# A minibinder against a CHRD domain-containing protein

The surface to be covered has three parts: a helical stretch that is hydrophobic along most of its length and begins with arginines, a loop rich in glycine and alanine, and a sheet face where basic side chains surround histidine and phenylalanine. It belongs to a CHRD domain-containing protein from an Actinomycetes bacterium, and the binder is a 78-residue miniprotein. Every structure and binding outcome here is computed, not measured.

Target sequence: MSVSSGEKGERMHRRSLLAATVLAALATVGTAGARPDGGDQGTMCVHNTRLVAANETTGSTSTAKGHAQIKVQNDGAIQWKVFVLNRDGETFFAGHVHVGLVGVAGPVVLPLHLGPATTARQIRDRGESSASTTLGAAICTNPSNYYVNYHTTAFPGGAIRGQLG

Starting binder: MKYRLVAEASGLTLNQILEIARAAAKEAGVDLIIDLNDDPDDPLLATIYFEDGDDTIGKFEVYKNDDGTATVYFYLPV

Each variant is built on, and compared with, the best design so far, called the template. Edits always refer to the binder.

## The target's sheet face and its borders

E8R/I33M changes the binder's first and second strands. The starting design has no reliable pose, so neither old residue has contacts to assign. Re: E8R/I33M, the binder is predicted to hold the target far more tightly, and this becomes the template. R8 lies against target G33, while M33 packs against target G66, H67, F83 and L85. Flexible, unbranched methionine may settle onto this patch more easily than isoleucine, though the two edits cannot be credited separately.

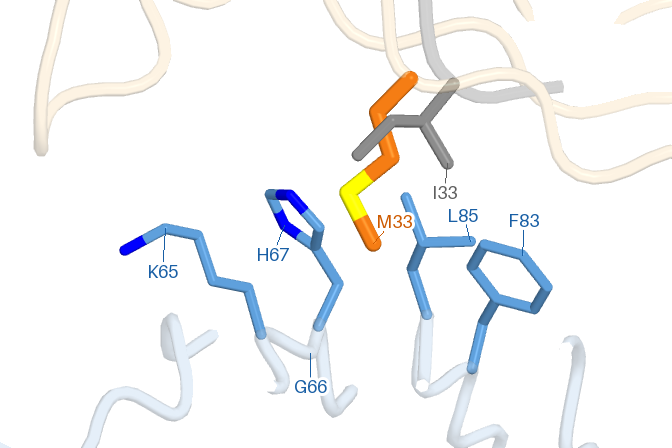
I33M beside target K65, G66, H67, F83 and L85, with the old side chain gray, the new one orange and target residues blue. These views use one predicted model apiece and draw its polar contacts as dashes; the discussion ignores those that don't recur across predictions.

K59Y replaces a fourth-strand lysine that grazes target N48 and Q69. Against the target, the modelled variant performs worse than the template and is dropped. Y59 makes a hydrogen bond to target N48, so the contacts do not explain the decline.

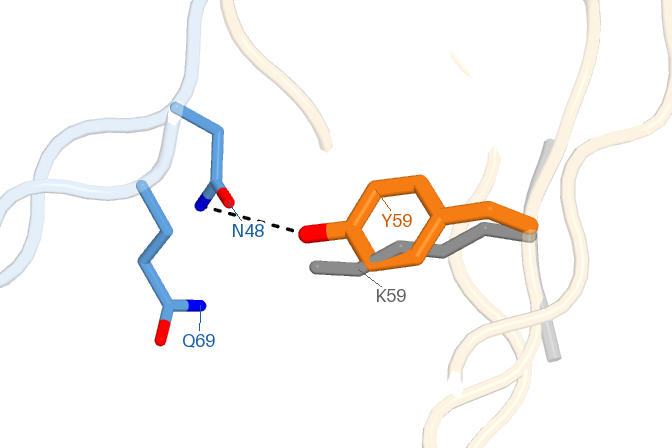
K59Y with target N48 and Q69.

In A9G/D54M/D55S, first-strand A9 starts out against target L26. Loop residue D54 has a backbone hydrogen bond to target R50 and a salt bridge to target K65, and fourth-strand D55 pairs with target R11. The predicted verdict on this entry is a greatly impaired binder. G9 hardly reaches target L26, M54 finds no stable partner, and S55 only rests against target R11. The pose moves, and binder M1 and Y3 lose contacts with target N48. Removing both acids and a packing methyl group plausibly loosens several anchors at once.

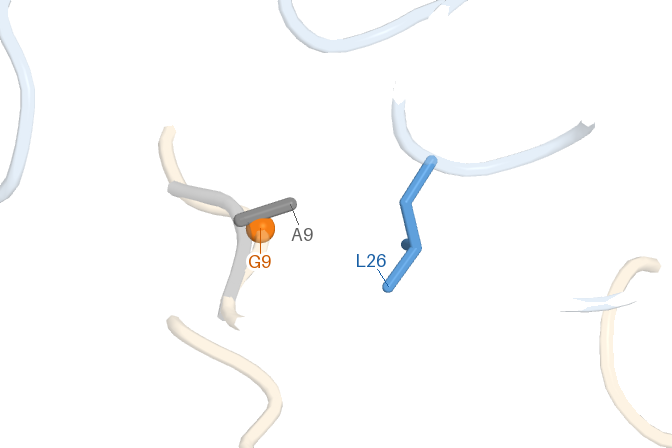
A9G near target L26, with the two binders superimposed.

D54T alters only the loop aspartate that engages target R50 and K65. It is expected to lower affinity sharply, and no reliable pose emerges. Threonine cannot form the salt bridge, and its branching next to the backbone may also suit this loop poorly. The result does not distinguish these explanations.

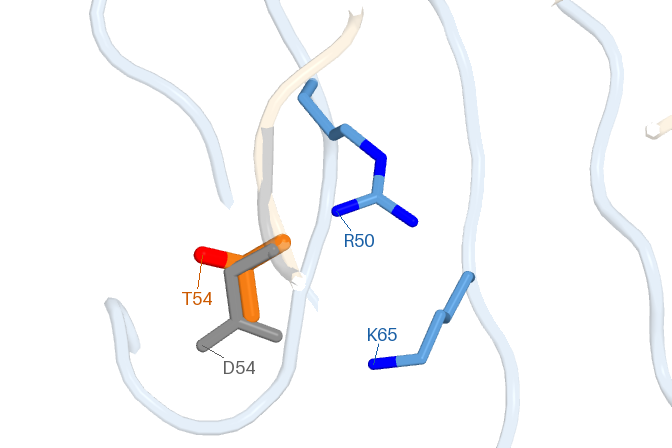
D54T near target R50 and K65, with the two binders superimposed.

## The target's helix and adjoining loop

G58N/F60W enlarges two fourth-strand residues: G58 brushes target L18, and F60 packs against target V22. Re: this pair, predicted binding is far looser. The model cannot place the variant with confidence. Either larger side chain could crowd the helix or disturb the binder's own core.

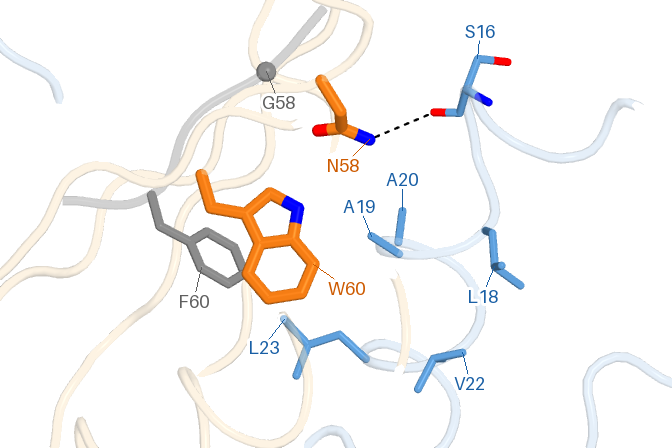
G58N/F60W beside the target helix, including L18, A19, V22 and L23.

R8H/A28Y changes the arginine lying on target G33 and a binder helix alanine touching target L18. Against the target, the variant is computed to do worse than the template. H8 hydrogen-bonds to the backbone of target G33. Y28 spreads across target R14, L17, L18 and T21, with hydrogen bonds to R14 and T21. Meanwhile binder A24 and E27 lose their packing on that helix, suggesting that the large ring gains its contacts at its neighbours' expense.

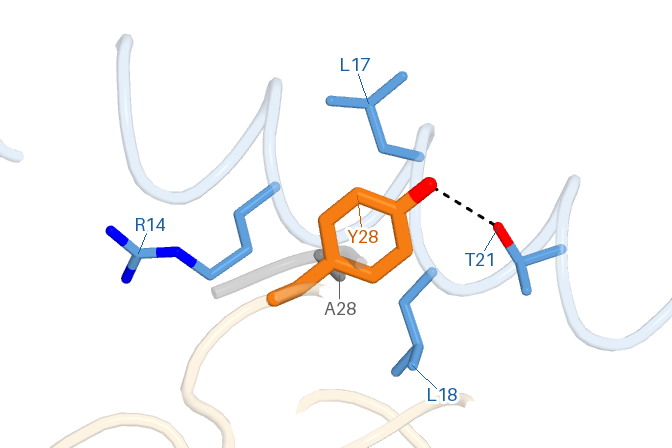
A28Y with target R14, L17, L18 and T21.

L5Y/T47D edits first-strand L5, which skims target R35, and third-strand T47, which has no lasting target contact. The predicted verdict on this entry is an improved binder, and it becomes the template. Y5 packs against target R35, D47 forms a salt bridge with target K81, and binder V6 now meets target L23. An aromatic face suits arginine and a carboxylate suits lysine, so either edit may contribute, even though binder K59 now sits near the like charge of target K81.

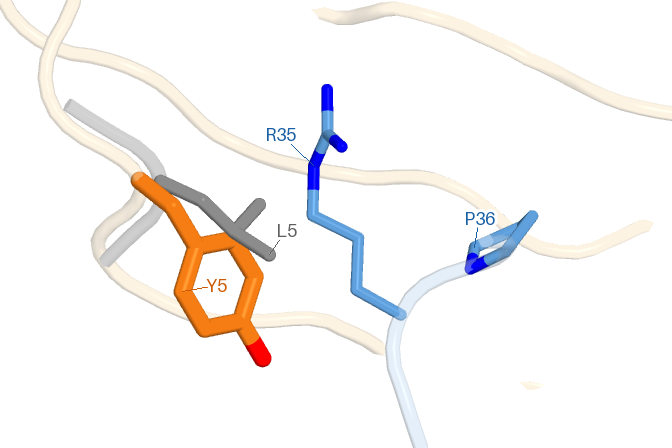
L5Y with target R35 and P36.

## Along the binder's first strand

Y3H/R8Y replaces a tyrosine packed against target N48 and an arginine that, in this template, only brushes target A32, G33 and A34. The pair is expected to reduce affinity greatly. H3 still touches target N48, and Y8 makes only glancing contact with target T31 and A34. Binder M1 loses a hydrogen bond and packing with target N48, and binder K2 loses its bond to the backbone of target V46. The likely cost is a looser N-terminal end.

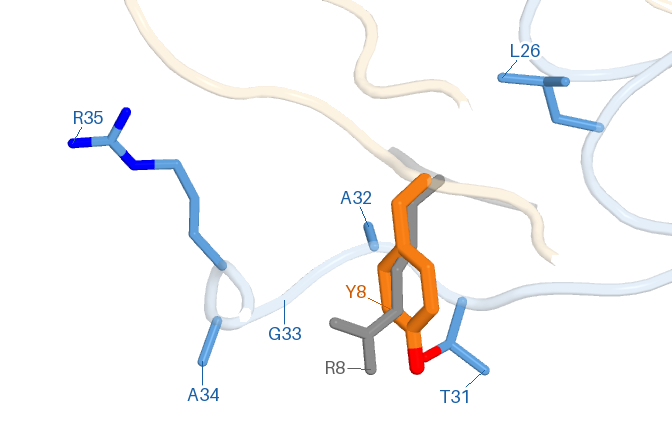
R8Y with target L26 and the loop from T31 to R35.

Y5F/D52G/F60Y involves Y5 on target R35, F60 on target V22, and third-strand D52, which forms a salt bridge with target R14. Re: these edits, the model predicts much looser binding. Both aromatic replacements keep their partners, whereas G52 scarcely touches target R14. The lost salt bridge is the most visible suspect, and glycine may also weaken the strand, but the changed hydroxyl groups could matter too.

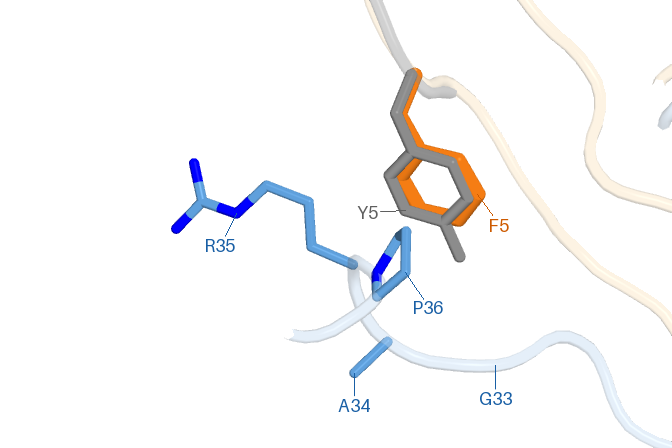
Y5F with target G33, A34, R35 and P36.

A7L/D54S changes a first-strand alanine at the fringe of target L23 and L26, along with the aspartate that engages target R50 and K65. Against the target, its computed performance is far below the template's. L7 packs against both leucines, and S54 keeps the backbone bond to target R50 without the salt bridge. Binder M1 and K2 again lose hydrogen bonds, and binder V6 leaves target L23. The added packing apparently cannot offset these losses.

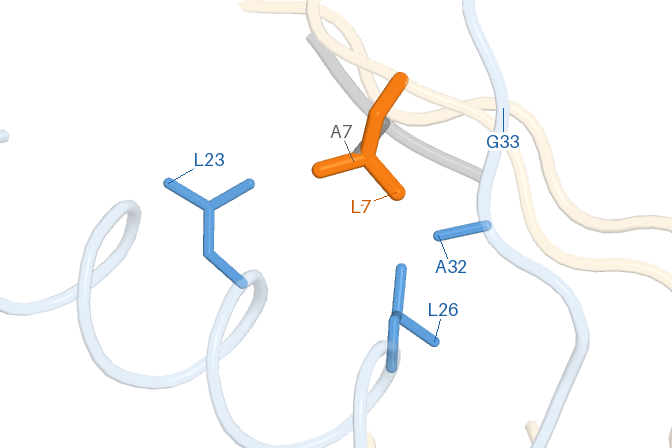
A7L with target L23, L26, A32 and G33.

## Contacts around the rim

A28S/D54S/E61K starts from A28 on target L18, D54 engaging target R50 and K65, and fourth-strand E61 lightly touching target R35 and K81. The predicted verdict on this entry is a severely impaired binder. There is no dependable pose to inspect. Removing two acids and adding a lysine probably suits this basic surface badly, and serine is a poorer partner for leucine than alanine is.

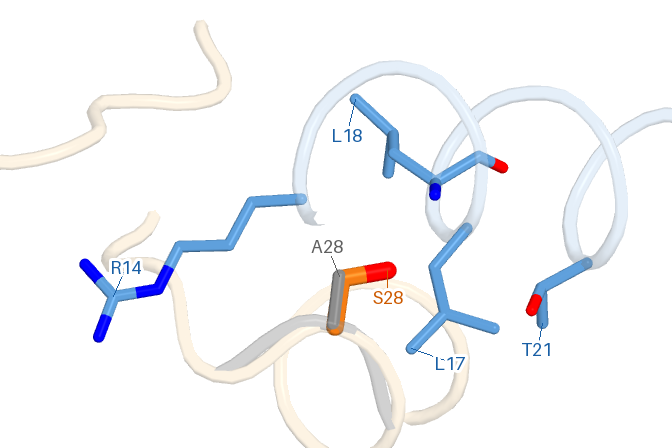
A28S near target R14, L17, L18 and T21, with the two binders superimposed.

M1H/D54Q changes the N-terminal methionine, which packs against target N48 and hydrogen-bonds to it through its backbone, and the aspartate contacting target R50 and K65. It is expected to lower affinity substantially. H1 keeps only the backbone-to-backbone bond with target N48, and binder K2 lets go of target V46. Q54 retains the bond to target R50 but has no salt bridge. Fraying at the N-terminus may be responsible, though neither edit is isolated.

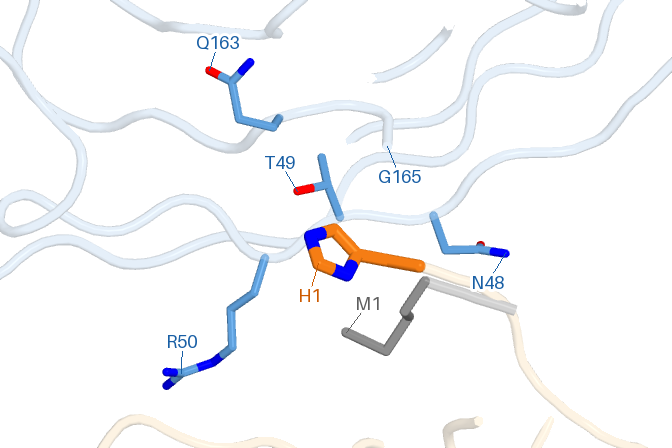
M1H with target N48, T49, R50, Q163 and G165.

E61D/L76M alters two marginal contacts: E61 near target R35 and K81, and fifth-strand L76 near target R15 and A19. Re: this pair, binding is predicted to be looser. The shorter D61 has no consistent partner. M76 packs against target R15 and A19, but binder P77 loses its packing on that arginine, so the methionine may merely exchange one contact for another.

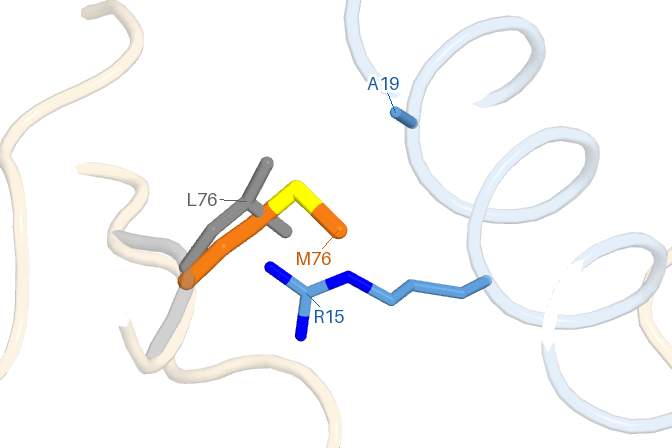
L76M with target R15 and A19.

## The target's basic side chains and their neighbours

L44N replaces a loop leucine that only grazes target K81. Against the target, the variant is predicted to outperform the template, and it takes over that role. N44 hydrogen-bonds to target K81 and R126. Binder D47 gains a salt bridge to target R126 as binder N37 gives up its bond there, and binder K59 is no longer close to target K81. The gain belongs to this single edit, probably because an amide can accept hydrogen bonds from cationic groups where leucine cannot.

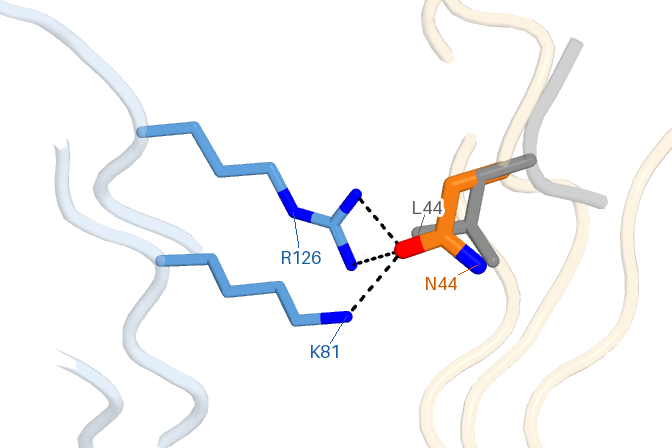
L44N with target K81 and R126.

In Y3L/N37Q/E51K, Y3 starts against target N48, and loop residue N37 is at the edge of target R124 and R126. Third-strand E51 has a salt bridge to target R50 and a hydrogen bond to target H67. The predicted verdict on this entry is a much weaker binder. None of the new residues holds a steady contact, the pose moves, and binder M1 detaches from target N48. Reversing the charge opposite an arginine is a likely cause, as is losing the ring at position 3.

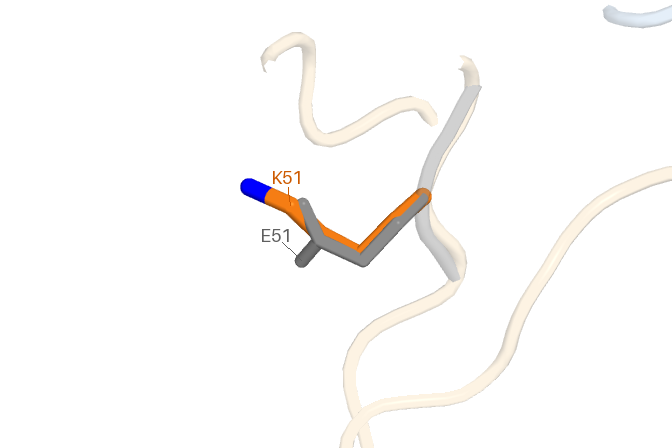
E51K with the two binders superimposed and no target residue near enough to draw.

R8D/Y49W/D54Q begins with R8 bonded to the backbone of target A34 and resting on target P36, and with third-strand Y49 against target H67. D54 in this template has only its backbone bond to target R50. The combination is expected to raise affinity and is carried forward. D8 packs against target G33 and bonds to its backbone, Q54 keeps the bond to target R50, and W49 hydrogen-bonds to target H67 while covering both it and target F83. Binder D38 gains a salt bridge to target R124, although binder D55 and E61 lose theirs and binder K59 again nears target K81.

The broader indole plausibly helps, but no edit is tested alone. D54Q may be tolerated here because the template already lacks the salt bridge to target K65.

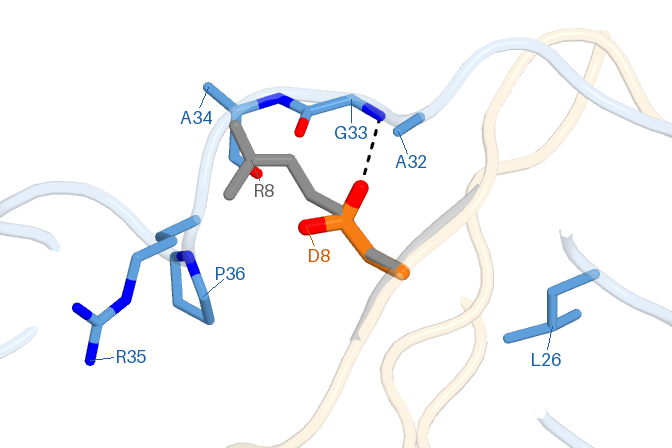
R8D with target L26 and the loop from A32 to P36.

## What the target asks of a binder

The best design overall is the R8D/Y49W/D54Q variant, which differs from the start by L5Y/E8D/I33M/L44N/T47D/Y49W/D54Q. It has a confidently modelled interface and is predicted to bind far better than the starting design.

Final binder: MKYRYVADASGLTLNQILEIARAAAKEAGVDLMIDLNDDPDDPNLADIWFEDGQDTIGKFEVYKNDDGTATVYFYLPV

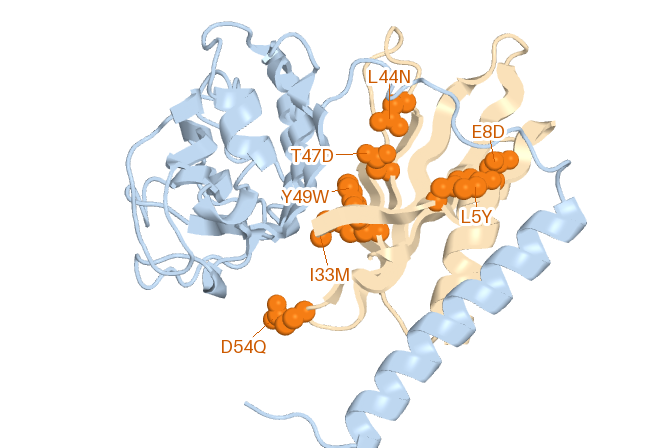
The whole final complex, with the target pale blue, the binder pale orange and side chains that differ from the start as orange spheres.

On the target's sheet, the predictions favor broad or flexible side chains, binder M33 and W49, over target H67 and F83. The surrounding basic residues call for acids and hydrogen-bond acceptors: binder D35, D38, D42, N44 and D47 for target K81, R124 and R126, binder E51 for target R50, and binder D52 for target R14 on the helix.

Along the first strand, they favor keeping binder M1, K2 and Y3 against target V46 to N48, and an aromatic residue at position 5 against target R35 and P36. Binder position 8 reaches the loop backbone with either charge. The target helix is best served by close hydrophobic packing from residues such as binder V6, A9, A28, F60 and F74.

The predictions argue against adding bulk that displaces neighbouring contacts, loosening the N-terminus, or turning acids into lysines near this basic surface. Binder position 54 needs care: most variants that replace its aspartate fare badly, and glutamine appears in an improved design only with other edits and after the salt bridge has already gone.